# Shaping a nanobody against a Microcystis kinesin light chain

A glutamate stands between a tyrosine and a proline on a largely helical surface, a charged side chain among greasier neighbours. The target is kinesin light chain from Microcystis, possibly just one domain of it, and the binder is a nanobody. Every structure and binding effect described here is computed, not measured.

Target sequence: MYKRSLSLIEQLLQENHPDVATSLNNLAELYKYQGRYAEAEPLYVRAIAIYQERLGENHPHTQTVRQNFMILLSRLSDKEL

Starting nanobody: QVQLQESGGGLVQAGGSLRLSCAASGRTSLTVFMGWFRQAPGKEREFVATIQWLSGITYYTDSVKGRFTISRDNAKNTVYLQMNSLKPDDTAVYYCAALLPDNVTYDAASSYNYWGQGTQVTVSS

Here is the predicted structure of the unmutated complex.
Amino acid sequence: MYKRSLSLIEQLLQENHPDVATSLNNLAELYKYQGRYAEAEPLYVRAIAIYQERLGENHPHTQTVRQNFMILLSRLSDKEL
Amino acid sequence: QVQLQESGGGLVQAGGSLRLSCAASGRTSLTVFMGWFRQAPGKEREFVATIQWLSGITYYTDSVKGRFTISRDNAKNTVYLQMNSLKPDDTAVYYCAALLPDNVTYDAASSYNYWGQGTQVTVSS
Repeated sequence: MYKRSLSLIEQLLQENHPDVATSLNNLAELYKYQGRYAEAEPLYVRAIAIYQERLGENHPHTQTVRQNFMILLSRLSDKEL
Repeated sequence: QVQLQESGGGLVQAGGSLRLSCAASGRTSLTVFMGWFRQAPGKEREFVATIQWLSGITYYTDSVKGRFTISRDNAKNTVYLQMNSLKPDDTAVYYCAALLPDNVTYDAASSYNYWGQGTQVTVSS
């Protein structure tokens, strides 16, 4: 199951549909919960990119994914100190 | 606030190499991409290369692929641009830039929130 999910992740990163951005955000949230920040980063970035292109920079979905990602980034500053 | 300081520019013969450095300081934790843009006289600032800070995924403009390598040193909050096989067309002021999550279009200068002062690279024939 997990191997198929990783292959699906690679396919999803190439897709440019808003439903894909939702899936990428959900998976990124799981990686963030698990402390796997380097694996979450590209998923958040791609989800934001899809949403900002398709829905706009100020759209609530775009803003939500940005906030989710910013929470991850704030945890990194705590570790760097 | 993020402060960026470039170094490593200079004069080099065609075919030569230079390594640019960009040291970041201040509140760097929100940085998603750090990258390099360049501007030749009379031209617009153009994308050269960028790196995603956590994952290390890199992107390059086509004209520098295979010649330039972007890398990072997490311990020093520093990004490097190794420039090999330099050509006169690479002559420009090179700017380091940092992108926050606000707009993740990594190859657009308008997406980058913080900029260094620039370092001159001159490639003589």

Residues are numbered sequentially along each chain. Changes are always in the binder, and each design is made from, and compared with, the running best.

## CDR3 against the helices

Does p.Val104Thr make the binder–target association less stable? Prediction: yes, far less stable. In CDR3, Val104 rests against the target's Val45, Ile48 and Ala49, and its backbone hydrogen-bonds to the target's Gln52. With threonine, no reliable binding arrangement emerges. The side chains are similar in shape, so burying a hydroxyl in this nonpolar patch is the likely cost.

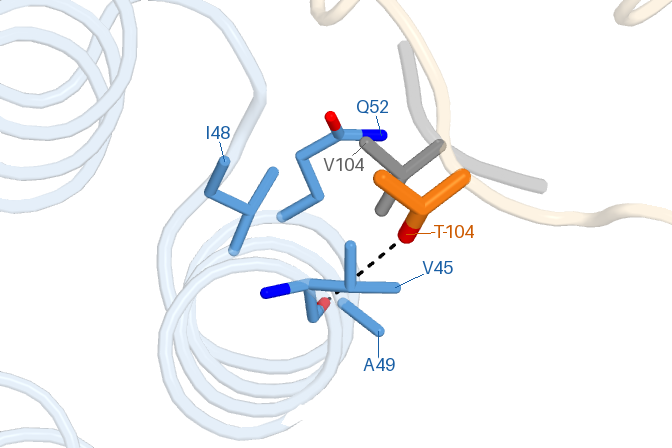
The p.Val104Thr change beside target Val45, Ile48, Ala49 and Gln52, with the old side chain gray, the new one orange and target residues blue. The close-ups each come from a single predicted structure, whose polar contacts are dashed; the description keeps to bonds found in a majority of the models.

Is it true that p.Asp102Ser would leave binding unaffected? Prediction: yes, essentially unaffected. Both residues hydrogen-bond to the target's Arg66 through their backbone, which suggests that aspartate's charge adds little. The starting design remains the running best.

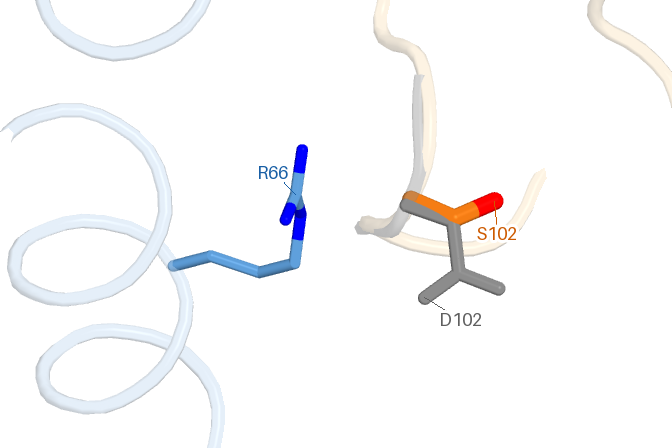
The p.Asp102Ser change beside target Arg66.

## CDR1 and CDR2 on the target surface

Does p.Ser29Arg/p.Asp102Ser favour binding or disfavour it? Prediction: it favours binding. In CDR1, Ser29 touches the target's Ser77, whereas arginine lies along Leu76, Ser77 and Asp78 and adds a backbone hydrogen bond to Asp78. Ser102 keeps its bond to Arg66, although binder Trp53 loses one to target Glu41. Since p.Asp102Ser alone is neutral, the long, positive arginine probably supplies the gain. Both changes enter the running best.

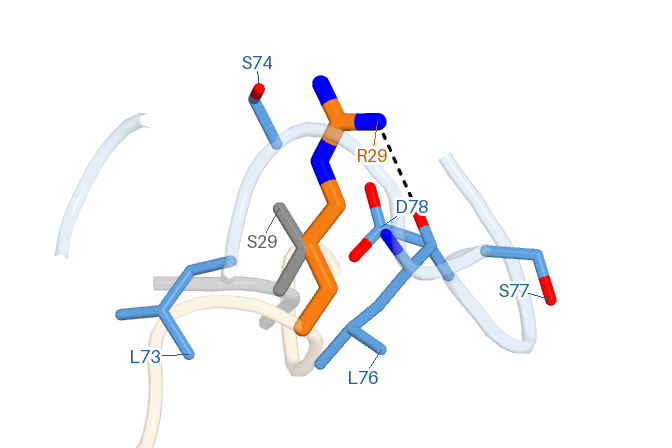
The p.Ser29Arg change beside target Leu76, Ser77 and Asp78.

Does p.Leu54Glu make the association less stable? Prediction: yes, much less. Leu54 in CDR2 nestles among the target's Tyr37, Glu41 and Leu76, with a backbone hydrogen bond to Glu41. The glutamate variant finds no convincing placement, plausibly because it replaces hydrophobic packing with a negative charge next to another.

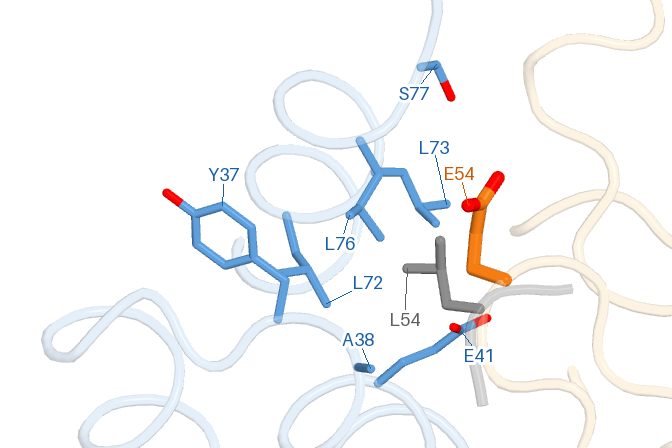
The p.Leu54Glu change beside target Tyr37, Glu41 and Leu76.

Would p.Gln52Leu leave binding unaffected? Prediction: no, binding would rise. The binder's Gln52, in CDR2, only grazes the target's Glu41, Pro42 and Val45. Leucine settles against Glu41 and Pro42, probably because it suits the proline ring and the nonpolar stem of glutamate. Leu52 joins the running best.

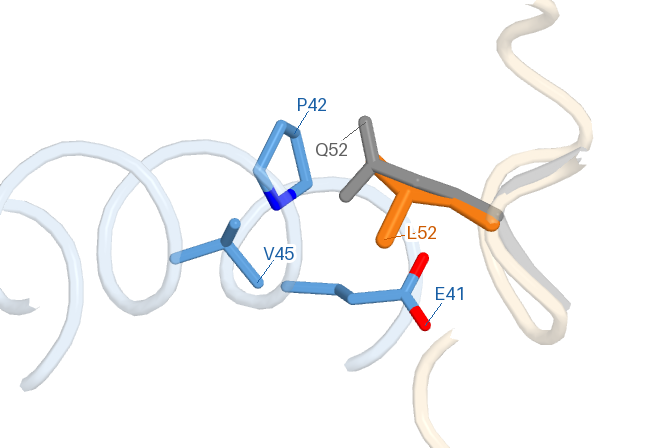
The binder's p.Gln52Leu change beside target Glu41, Pro42 and Val45.

Does p.Leu54Gly favour binding or disfavour it? Prediction: it strongly disfavours binding. Glycine keeps the backbone bond to target Glu41 but gives up all of leucine's packing. Binder Arg29, Ser55 and Pro101 also lose contacts, despite a new hydrogen bond from binder Asn74 to target Glu80. The leucine side chain appears to steady the wider interface.

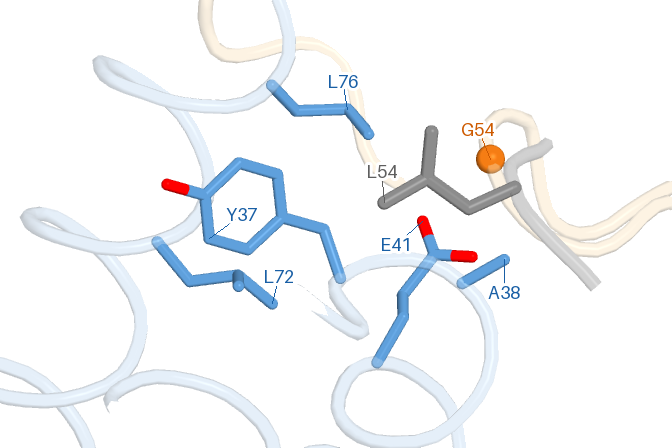
The p.Leu54Gly change beside target Tyr37, Glu41 and Leu76.

## The hydrophobic patches and the target's end loop

Does p.Ile57Met/p.Val104Ile make the association less stable? Prediction: yes, it becomes less stable. Met57 in CDR2 touches the target's Pro42 just as isoleucine does. Ile104 retains target Val45, Ile48 and the bond to Gln52, but loses Ala49. This pair alone cannot show which change is responsible.

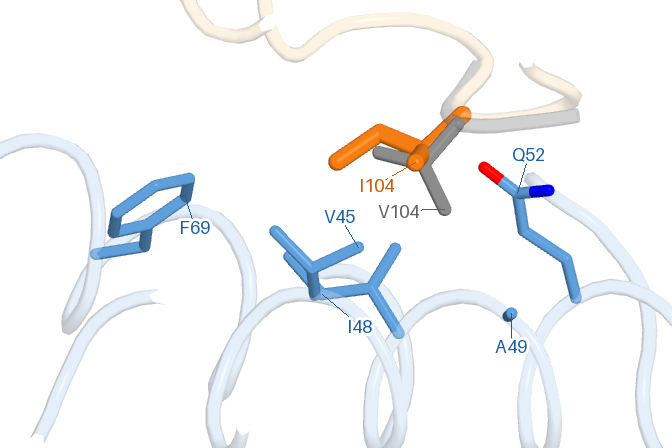
The p.Val104Ile change beside target Val45, Ile48, Ala49 and Gln52.

Is it true that p.Trp53Asn/p.Leu54Tyr would leave binding unaffected? Prediction: no, binding would drop sharply. Position 53 merely brushes the target's Glu41 with either residue. Tyr54 keeps Glu41 and Leu76 but trades Tyr37 for Leu73, while binder Arg29 and Ser55 lose some packing. The ring may fit poorly, though removing tryptophan could also matter.

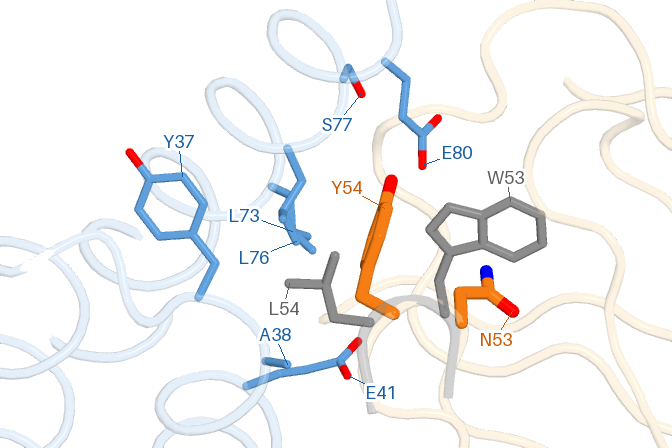
The p.Leu54Tyr and p.Trp53Asn changes beside target Tyr37, Glu41, Leu73 and Leu76.

Does p.Arg29Ile favour binding or disfavour it? Prediction: it disfavours binding. In the running best, Arg29 hydrogen-bonds to the backbone of target Ser74 and Leu76, and holds Asp78 through a salt bridge and a backbone bond. Isoleucine only leans on Ser77. This loop seems to reward reach and hydrogen-bond donors, which both serine and isoleucine offer less of.

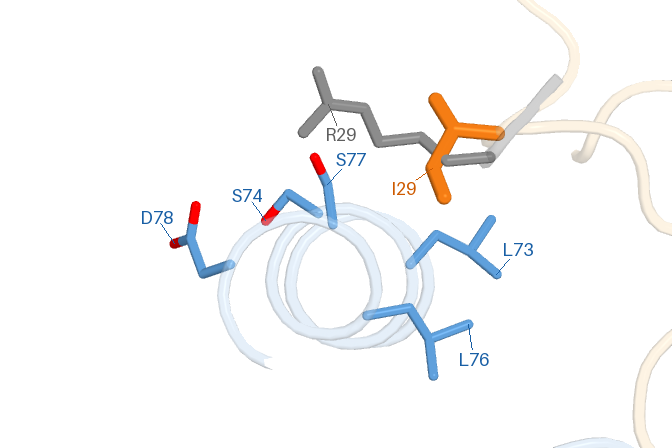
The p.Arg29Ile change beside target Ser74, Leu76, Ser77 and Asp78.

Does p.Val104Ile/p.Thr105Ile make the association less stable? Prediction: no, stability is about the same. Ile104 keeps the target's Ile48 and Gln52 but loses Val45 and Ala49, and Ile105 forfeits threonine's hydrogen bond to Gln52. The contacts do not explain why this costs so little. Isoleucine can evidently be tolerated at 104, casting some suspicion on the earlier Met57. Neither change is kept.

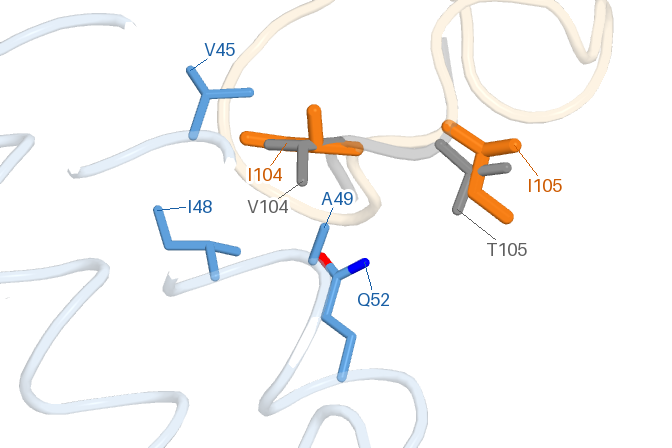
The p.Val104Ile and p.Thr105Ile changes beside target Val45, Ile48, Ala49 and Gln52.

Would p.Ile57Leu/p.Val104Leu leave binding unaffected? Prediction: no, binding would drop. Leu57 still meets the target's Pro42, but Leu104 loses Ala49 and the backbone bond to target Gln52. Binder Asn103 also lets go of that glutamine, and Pro101 leaves target Phe69. Leucine's different branching may displace CDR3, although position 57 could share the blame.

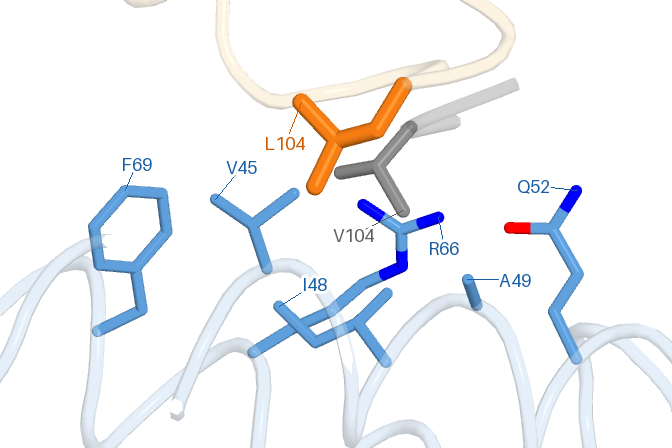
The p.Val104Leu change beside target Val45, Ile48, Ala49, Gln52 and Phe69.

Does p.Leu52Glu/p.Leu54Gly favour binding or disfavour it? Prediction: it heavily disfavours binding. Both leucines that flank the target's Glu41 are gone, and no dependable complex is modelled. The binder's Glu52 might repel Glu41, but Gly54 is already very costly alone, so the charge's effect stays unknown.

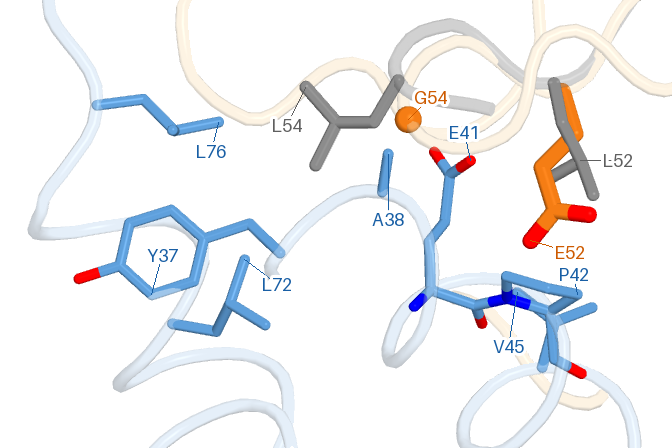
The p.Leu52Glu/p.Leu54Gly variant laid onto the earlier design's pose, beside target Tyr37, Glu41, Pro42 and Leu76.

## The CDR3 turn and the surrounding loops

Does p.Pro101Asn/p.Asn103Ser make the association less stable? Prediction: yes, stability falls. Pro101 sits against the target's Phe69, Met70 and Leu73, with a backbone bond to Arg66, whereas asparagine only skims Met70 and Leu73. Ser103 loses asparagine's bond to target Gln52. Binder Val104's bond to that residue and Arg29's salt bridge go too. Lost nonpolar packing and shorter polar reach may both contribute.

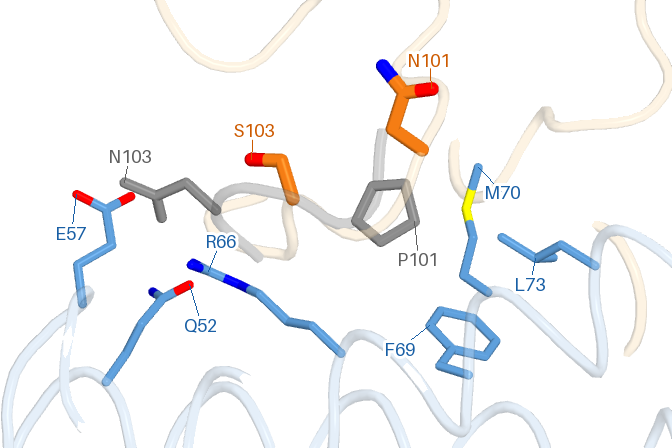
The p.Pro101Asn and p.Asn103Ser changes beside target Gln52, Arg66, Phe69, Met70 and Leu73.

Is it true that p.Ser102Pro would leave binding unaffected? Prediction: yes, more or less. Proline keeps the backbone bond to the target's Arg66 and adds packing against it. That may offset binder Pro101's lost contacts with Arg66 and Phe69, and Arg29's lost salt bridge. Ser102 stays in the running best.

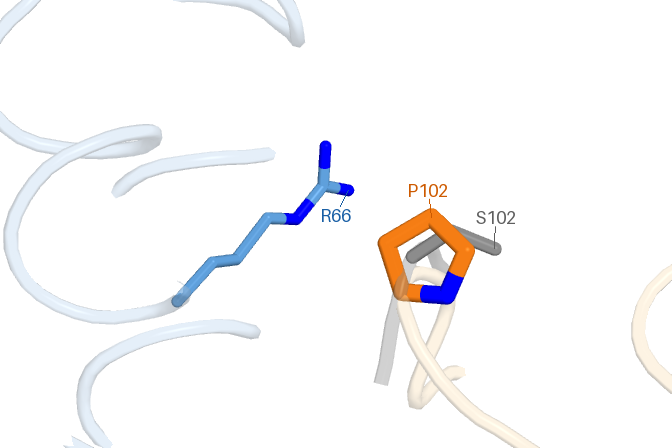
The p.Ser102Pro change beside target Arg66.

Does p.Leu30Asn favour binding or disfavour it? Prediction: neither, it seems. Leu30 in CDR1 lies on the target's Met70 and Leu73, while asparagine makes only glancing contact with Leu73 and Leu81. Binder Arg29 also loses packing on target Asp78. These contacts appear dispensable here, but with no gain, leucine stays.

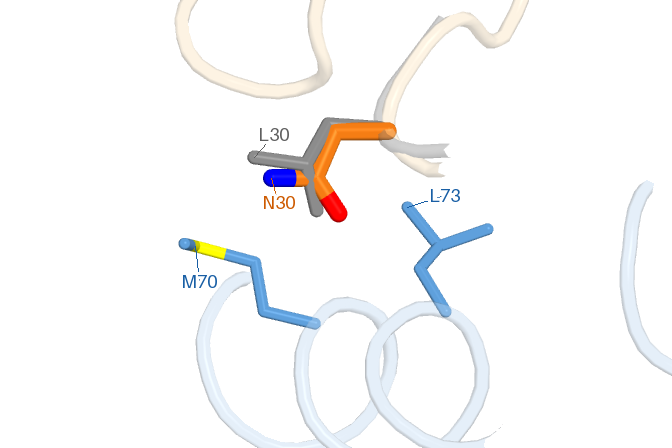
The p.Leu30Asn change beside target Met70 and Leu73.

Does p.Gly26Thr/p.Asn103Pro make the association less stable? Prediction: yes, by a wide margin. Gly26 in CDR1 hardly reaches the target's Asp78 and Glu80, and threonine makes no lasting contact. Pro103 loses the bond to target Gln52, and binder residues 101 and 102 both release Arg66, despite new CDR1 contacts with Asp78 and Leu81. Proline may distort CDR3, but losing glycine's flexibility could also hurt.

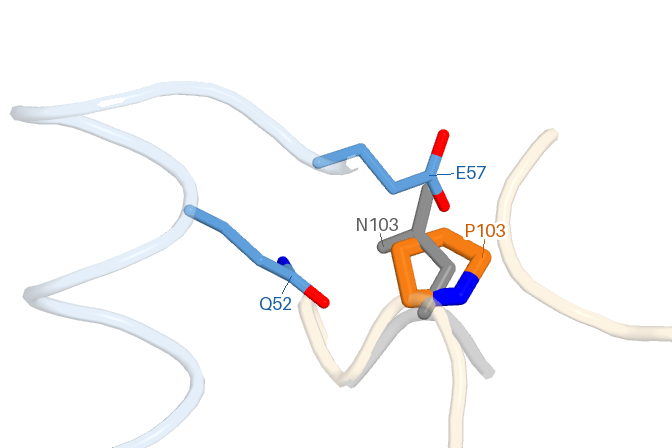
The p.Asn103Pro change beside target Gln52 and Glu57.

Would p.Gly26Thr/p.Leu54Arg leave binding unaffected? Prediction: no, binding would fall steeply. Thr26 again makes no lasting contact. Arg54 touches the target's Glu41 and Leu76 but forms no salt bridge, and loses Tyr37 and the backbone bond. Binder Leu52 and Ser55 also lose their hold on Glu41. This fits a need for leucine's compact, nonpolar shape, although Thr26 is never tested alone.

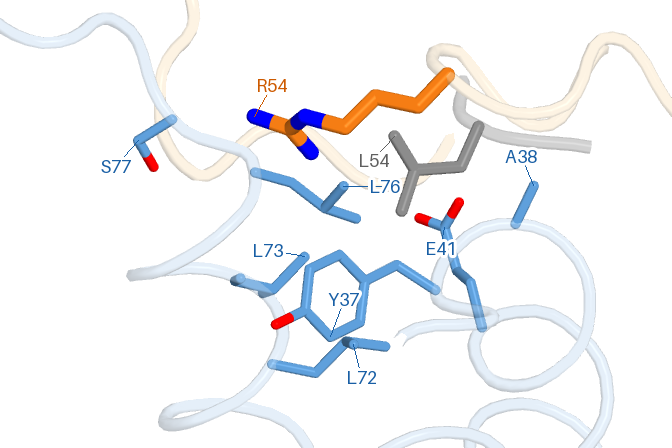
The p.Leu54Arg change beside target Tyr37, Glu41 and Leu76.

## The interface as a whole

The best design carries p.Ser29Arg/p.Gln52Leu/p.Asp102Ser. It is predicted to bind far better than the starting nanobody, with moderate confidence in the modelled interface.

Best sequence: QVQLQESGGGLVQAGGSLRLSCAASGRTRLTVFMGWFRQAPGKEREFVATILWLSGITYYTDSVKGRFTISRDNAKNTVYLQMNSLKPDDTAVYYCAALLPSNVTYDAASSYNYWGQGTQVTVSS

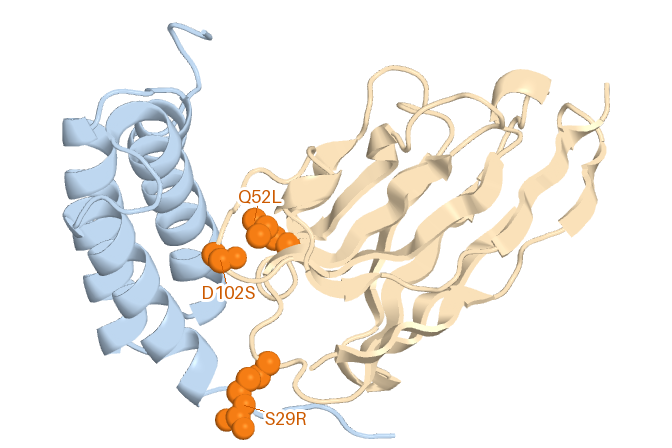
The whole final complex, with the target pale blue, the binder pale orange and side chains that differ from the start as orange spheres.

The predictions favour well-fitted nonpolar side chains on this target's helices. Binder Leu52 and Leu54 surround the target's Glu41, reaching Pro42 on one side and Tyr37 and Leu76 on the other, while binder Ser55 supplies hydrogen bonds. The target's Val45, Ile48 and Ala49 suit valine at binder position 104, with isoleucine sometimes tolerated. At the target's end loop, the predictions favour arginine at binder position 29, for its reach and its bonds to Ser74, Leu76 and Asp78.

On evidence from paired changes only, they also favour keeping binder Ile57 on target Pro42, Pro101 on target Phe69, Met70 and Leu73, and Asn103 bonded to target Gln52. Binder positions 30 and 102, and perhaps 105, look more forgiving. They argue against a polar side chain at 104, a short one at 29, and glycine, a charge or probably an aromatic ring at 54.